# Nanobody variants against human CPXM1

Target, human probable carboxypeptidase X1 (CPXM1): TGCPPLGLESLRVSDSRLEASSSQSFGLGPHRGRLNIQSGLEDGDLYDGAWCAEEQDADPWFQVDAGHPTRFSGVITQGRNSVWRYDWVTSYKVQFSNDSRTWWGSRNHSSGMDAVFPANSDPETPVLNLLPEPQVARFIRLLPQTWLQGGAPCLRAEILAC

Starting nanobody: EVQLLESGGGEVQPGGSLRLSCAASGFTFSYFAISWYRQAPGKQREWVSTIYSAGRTKYAESVKGRFTISRDNAKNTLYLQMSSLRAEDTAVYYCARHDDPRGYDYFDYWGQGTLVTVKP

Computed backbone of the complex, before any changes:
């Protein structure tokens, strides 16, 4: 519980370390998937407060490169901050990698099955999920499993690491 | 399927009032910004007013202080209360749901329109 944020919210993790399977636009890209980031308020602003995958993306993921082996301990998510429409992820899985090619999942250690984390139910309230076991890896992915009916997988996130 | 149906148009004298309604179906109304637009004969469609998902409102300068946009999320209905009507307000009025103007391929959904005529 004492693990500090990796730095998505604070910008310590640069935009170049964030990647996603797809994005609906540049203004909904992975660089917008940072906890507490806010939408533009004017009609001409072409950015919102979230990463949003394309609706047709069958396997959406949001990825953070910590740059070096890191002990990941938890994830905080929010939904989409927007003046135009609400969207949010309602559940997700978490994966880890050392090379961004071979991935392993966070497991429910009592069952051995992939852990599925309950996520958000409104646009703003942050939801913390501690990993069942901390994992040492360079890369972490959030993989939305379910999201708001009729919407798209959208999230903002922070990663806890120590 | 997304559907928007305007009503409440008609003929009115200058200085009069009308209330337009837009009945929405096929989506979760409360989650979306909804707008009124109008198109006078021979002119391009122009934006009139928007009510955002959280309830904030914006108005075109030409209608500020005379028109009021509102929504009743329980009835899935958007309203435009028009007062102090002028001849230049004569137009077909449309409601529109903006899908997501910040996405790559947003698609606006439009109603069929309701005619407002302000007689000289």
């Amino acid at each position: 519980t004492g693990c500090p944020p990796l730095g998505l919210e604070s910008l310590r993790v640069s935009d170049s370390r964030l990647e996603a399977s797809s994005s609906q636009s540049f203004g909904l890209g992975p660089h917008r998937g940072r906890l507490n980031i806010q939408s533009g308020l004017e009609d001409g602003d072409l950015y919102d407060g979230a990463w949003c995958a394309e609706e047709q993306d069958a396997d959406p993921w949001f990825q953070v490169d910590a740059g070096h082996p890191t002990r990941f301990s938890g994830v905080i998510t929010q939904g989409r901050n927007s003046v135009w429409r609400y969207d949010w992820v309602t559940s997700y899985k978490v994966q880890f990698s050392n090379d961004s090619r071979t991935w392993w999942g966070s497991r429910n250690h009592s069952s051995g099955m992939d852990a599925v984390f309950p996520a958000n139910s409104d646009p703003e309230t942050p939801v913390l999920n501690l990993l069942p076991e901390p994992q040492v890896a360079r890369f972490i992915r959030l993989l939305p499993q379910t999201w708001l009916q009729g919407g798209a997988p959208c999230l903002r996130a922070e990663i806890l690491a120590c | 399927e997304v559907q928007l149906l305007e009503s409440g148009g008609g003929e009115v004298q200058p200085g009069g009032s009308l209330r337009l309604s837009c009945a929405a179906s096929g989506f979760t109304f409360s989650y979306f910004a909804i707008s009124w637009y109008r198109q006078a004969p021979g002119k391009q469609r122009e934006w009139v007013s928007t009510i955002y998902s959280a309830g904030r409102t914006k108005y075109a300068e030409s209608v500020k202080g005379r028109f009021t946009i509102s929504r009743d999320n329980a009835k899935n209905t958007l309203y435009l209360q028009m007062s102090s009507l002028r001849a230049e307000d004569t137009a077909v009025y449309y409601c529109a749901r903006h899908d997501d103007p910040r996405g790559y391929d947003y698609f606006d959904y439009w109603g069929q329109g309701t005619l407002v005529t302000v007689k000289p």

The site is made of target loops. One stretch, S39 to D48, is rich in acidic residues. Another, R80 to W88, presents arginines and the aromatic W84, Y86 and W88. Target residues around Q24 and L148 complete the surface. The nanobody's CDR1 loop pairs with the backbone of target W84 and Y86, CDR2 meets both main stretches, and CDR3 sends R102 into the acidic one while also reaching Q24.

Residues are numbered sequentially along each chain, without an antibody numbering scheme. All structures and binding effects here come from computation, and none has been measured.

Mutant 1. Y104->L, in CDR3, is predicted to destabilize the complex relative to the starting design. The tyrosine lies against target Q24 and S25 and shares a backbone hydrogen bond with Q24. With leucine, the nanobody cannot be placed reliably. Leucine may suit this polar patch poorly, though there are no new contacts to confirm it. The starting design remains the current lead.

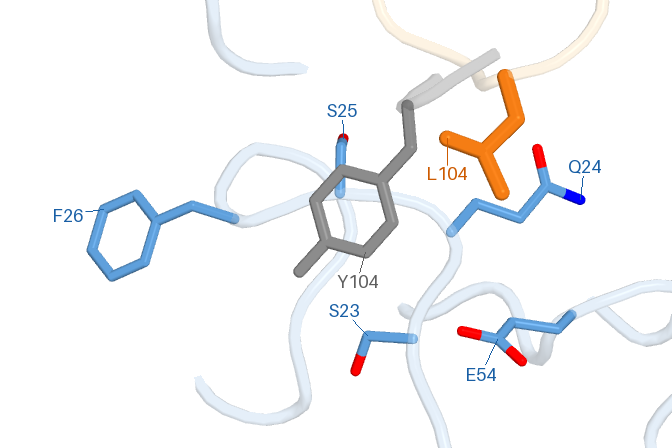
Y104->L near target Q24, S25 and F26, with the old side chain in gray, the new one in orange and target residues in blue. These views use one predicted model apiece and draw its polar contacts as dashes; the text follows the consensus of the predictions, so the two can differ.

Mutant 2. With A54->L in CDR2, computed binding goes down. The alanine only grazes target Y86, and the leucine mutant has no dependable pose. One possible reading is that this part of the loop has little room for a larger side chain. The substitution is dropped.

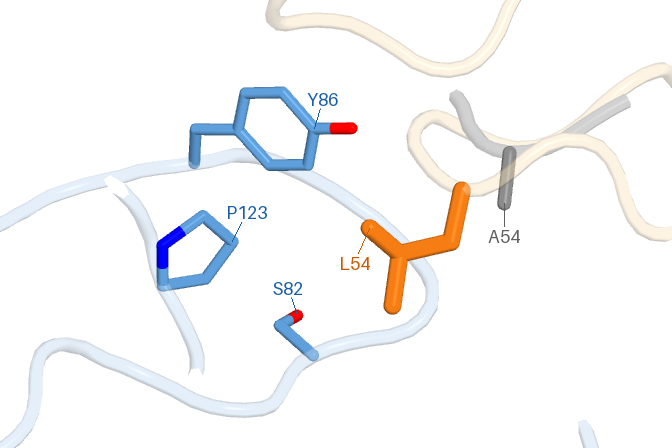
A54->L, shown with target S82, Y86 and P123.

Mutant 3. A54->G, at the same position, is computed to be favorable. Glycine brushes target Y86 as lightly as alanine does, so the contacts do not explain the gain. Taken with the leucine result, it suggests that the loop benefits from minimal bulk or from the wider range of backbone angles open to glycine. This mutant becomes the current lead.

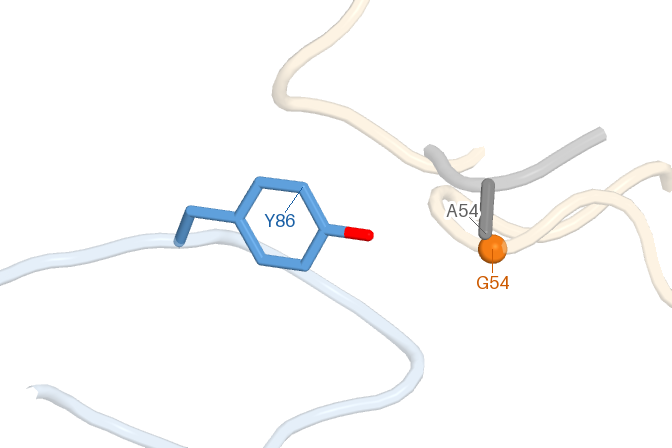
A54->G beside target Y86.

Mutant 4. R56->W, in CDR2, is predicted to destabilize the complex severely. The arginine rests on target L41 and hydrogen bonds to its backbone, whereas the tryptophan mutant has no well-defined binding mode. A rigid indole probably cannot reproduce the reach of a long, flexible hydrogen bond donor. The current lead keeps R56.

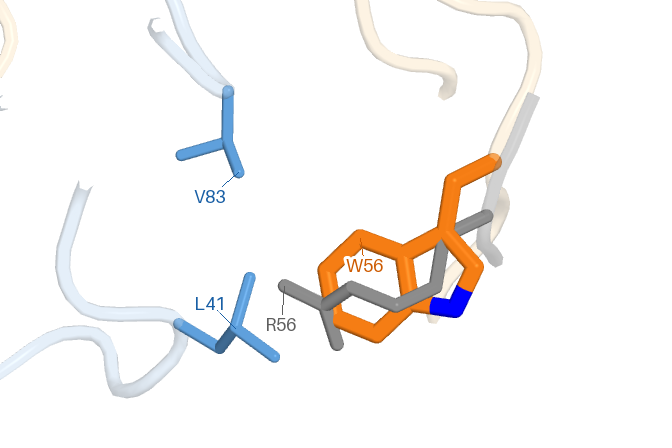
R56->W with target L41 and V83.

Mutant 5. Computed binding falls sharply with Y52->W in CDR2. The tyrosine does two jobs, packing against target V83 and W84 and hydrogen bonding to target D43. Tryptophan is still aromatic, but it is wider and lacks the hydroxyl, which may spoil both the fit and the bond. The mutant's placement is too uncertain to check this, and Y52 stays.

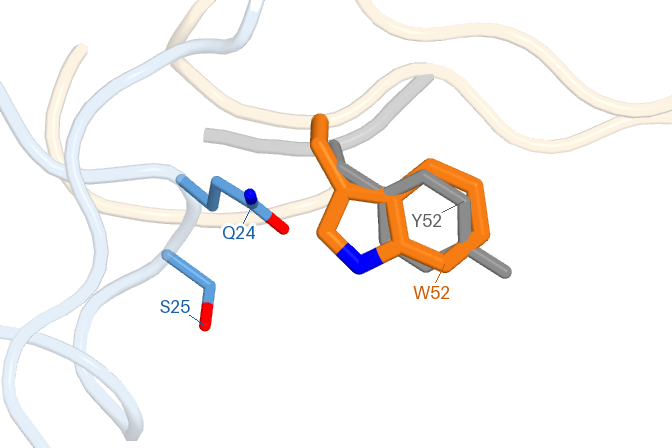
Y52->W, with the old binder laid onto the new pose and target Q24 and S25 drawn.

Mutant 6. A33->V, in CDR1, is computed to be strongly unfavorable. The alanine sits against target W84, and the two residues are hydrogen bonded backbone to backbone. No trustworthy pose emerges for valine. Where the main chains come this close, its extra methyl groups would plausibly crowd W84 and disturb the pairing. Alanine is retained.

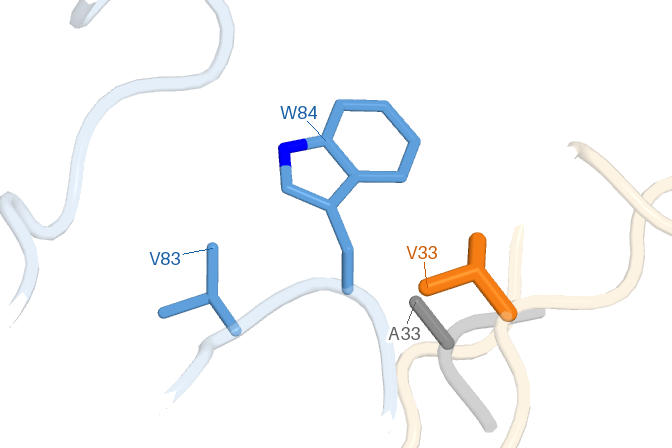
A33->V next to target V83 and W84.

Mutant 7. Y31->L and F32->Y, made together in CDR1, are predicted to stabilize the complex greatly. Like the tyrosine before it, L31 makes a backbone hydrogen bond with target Y86 and nestles against target Y86, W88 and L148, a hydrophobic patch that suits leucine. Y32 lies on target R85 as the phenylalanine does. Elsewhere, the backbone of binder G54 gains a hydrogen bond to target Y86, and binder K58 loses its salt bridge with target D43.

The substituted residues keep the same partners, so the contacts do not readily explain a gain this large, and neither substitution can be credited alone. Both join G54 in the current lead.

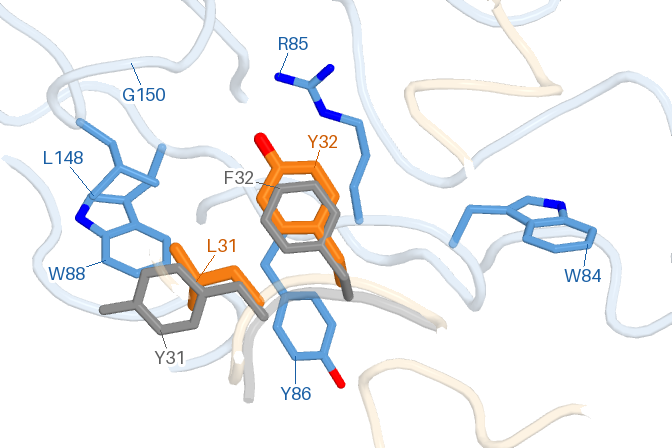
Y31->L and F32->Y among target R85, Y86, W88 and L148.

Mutant 8. T50->H, in CDR2, sends computed binding steeply down. The threonine has no consistent contact with the target, and the histidine mutant settles into no reliable arrangement. Its short, stiff ring may fit badly near target W84, but this is only an inference. The current lead is unchanged.

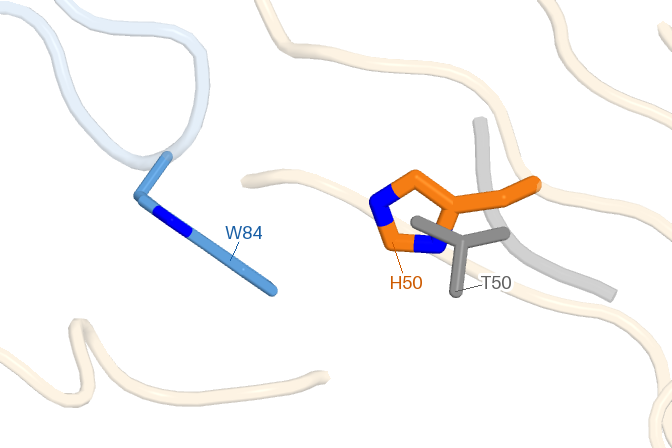
T50->H near target W84.

Mutant 9. L31->I, in CDR1, is computed to be probably unfavorable. Isoleucine preserves the backbone hydrogen bond and packing with target Y86 but no longer reaches target W88 or L148. In CDR3, binder D100 comes near the like-charged target D87, while binder R102 and Y104 lose their packing on target L46 and S25, respectively. Any cost could stem from these wider shifts as well as the local change in shape. Leucine stays.

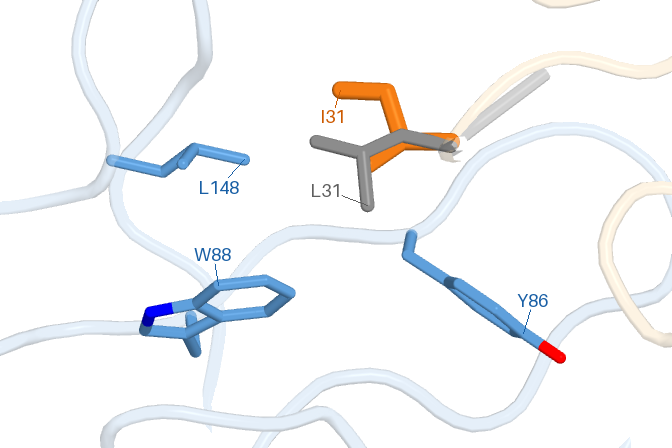
L31->I with target Y86, W88 and L148.

Mutant 10. With T50->Q in CDR2, computed binding probably goes down. Unlike threonine, glutamine reaches target W84. Binder K58 moves its salt bridge from target E42 to D43. Binder R102 gains a hydrogen bond to target S39 but gives up packing on target D45 and its bond to the target Y47 backbone. Touching W84 from this position is apparently not enough to help, and the substitution is set aside.

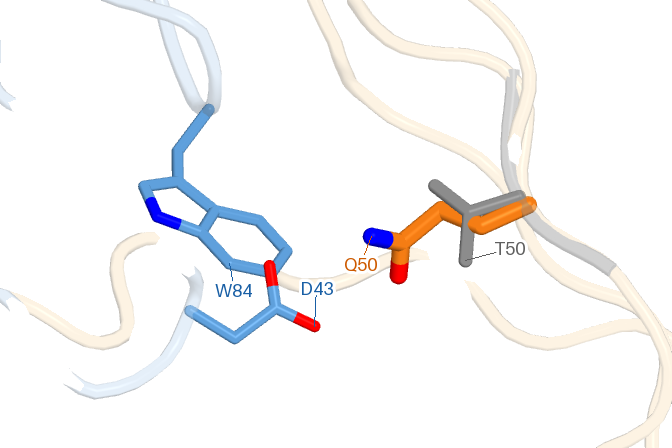
T50->Q alongside target D43 and W84.

Mutant 11. T50->R, at the same position, is predicted to stabilize the complex. Where threonine has no steady partner, arginine lies against target W84 and forms a salt bridge with target D43. Binder K58 again switches from target E42 to D43. Glutamine also produces the W84 contact and that switch, so the likeliest source of the gain is a positive charge on a chain long enough to reach D43, which neither glutamine nor histidine offers. R50 enters the current lead.

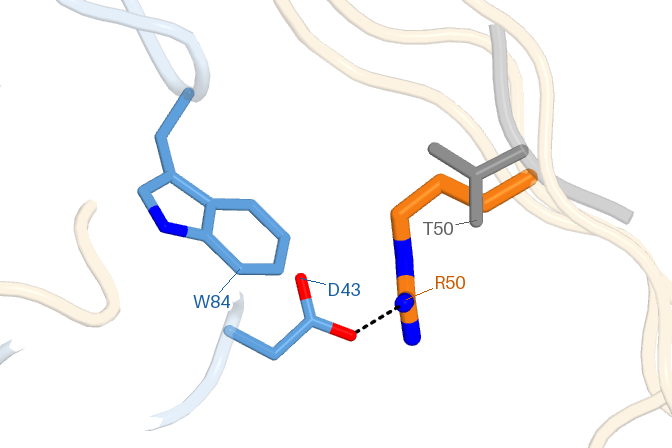
T50->R alongside target D43 and W84.

Mutant 12. Y104->T, in CDR3, leaves computed binding about the same. Threonine still touches target Q24 but loses the tyrosine's packing on target S25 and its hydrogen bonds to the Q24 and F26 backbones. Binder D100 and D105 approach the like charges of target D87 and E55. Binder S53 loses its bond to the target S82 backbone, and binder R102 its packing on target D48.

These changes do not explain the neutral result. The ring seems dispensable here, and a small polar residue may be better tolerated than leucine, although mutant 1 has a different background. The current lead keeps Y104.

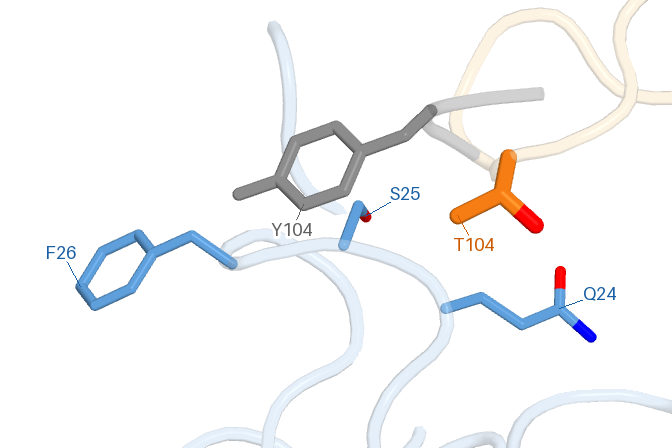
Y104->T with target Q24, S25 and F26.

Mutant 13. D100->Y, in CDR3, is computed to be unfavorable. The aspartate sits near the like-charged target D48, but it also forms a salt bridge with target R80 and leans on target R85. Tyrosine instead packs against target L28, D48 and W84. Binder P101 shifts from target W84 to Q24, S25 and L28, binder D99 loses its salt bridge with target R85, and binder R102 loses its backbone hydrogen bond to target S25. The new packing apparently fails to repay the lost charge pairs and the rearranged loop, and D100 is kept.

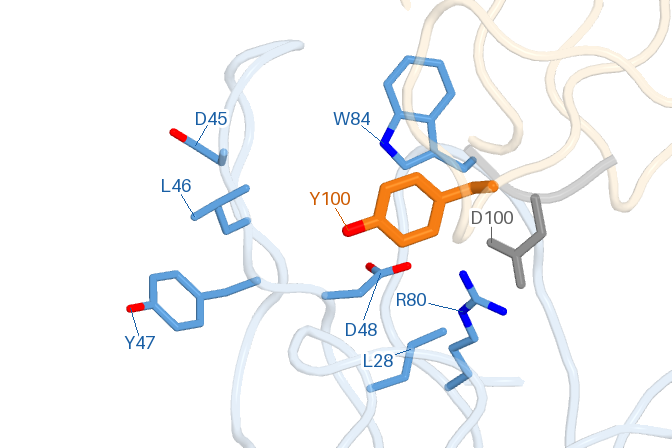
D100->Y among target L28, D48, R80 and W84.

Mutant 14. L31->T, in CDR1, is predicted to be roughly neutral. Threonine holds the backbone hydrogen bond and packing with target Y86 while losing leucine's contacts with target W88 and L148. Those contacts therefore seem optional, and their loss alone is unlikely to explain the isoleucine result. The current lead keeps L31.

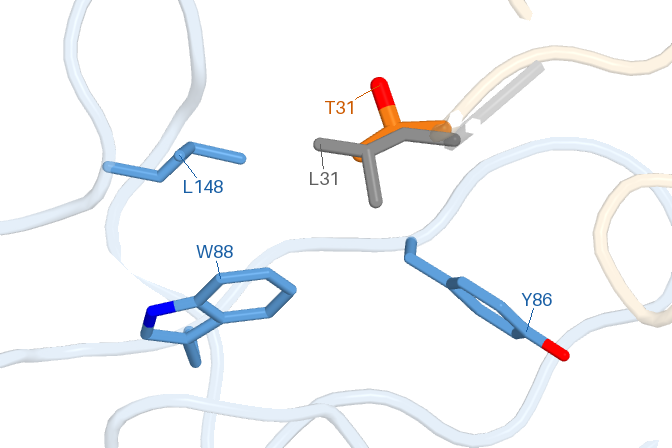
L31->T with target Y86, W88 and L148.

The best design overall is mutant 11, which carries Y31->L, F32->Y, T50->R and A54->G. Its computed binding is far better than that of the start, and its interface is predicted with confidence.

Final nanobody: EVQLLESGGGEVQPGGSLRLSCAASGFTFSLYAISWYRQAPGKQREWVSRIYSGGRTKYAESVKGRFTISRDNAKNTLYLQMSSLRAEDTAVYYCARHDDPRGYDYFDYWGQGTLVTVKP

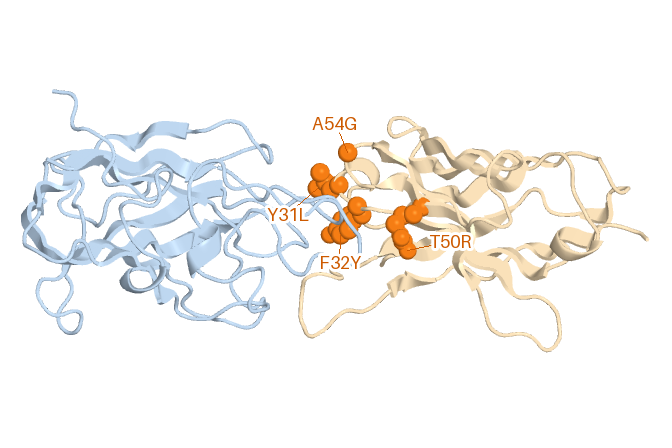
The whole final complex, with the target in pale blue, the binder in pale orange and the side chains that differ from the start as orange spheres.

Against this target, the predictions favor a binder that fits closely around target W84, using binder A33, R50, Y52, H98 and P101, and pairs with the target backbone through binder positions 31 and 33. They favor a small alanine at 33, tyrosine's ring and hydroxyl at 52, and glycine at 54. Leucine at 31 with tyrosine at 32 is a favored pair, and threonine serves about as well at 31.

Around that core, the favored design matches the target's charges. Binder R50 and K58 meet target D43, binder R102 meets target D48 and the nearby backbone, and binder R56 bonds to the backbone of target L41. Binder D99 and D100 pair with target R85 and R80. Of these charged positions, only 50, 56 and 100 are tested by substitution. Binder position 104 accepts tyrosine or threonine.

The predictions disfavor added bulk at binder positions 33 and 54, tryptophan at 52 or 56, tyrosine at 100, leucine at 104 and histidine at 50, and probably also glutamine at 50 and isoleucine at 31.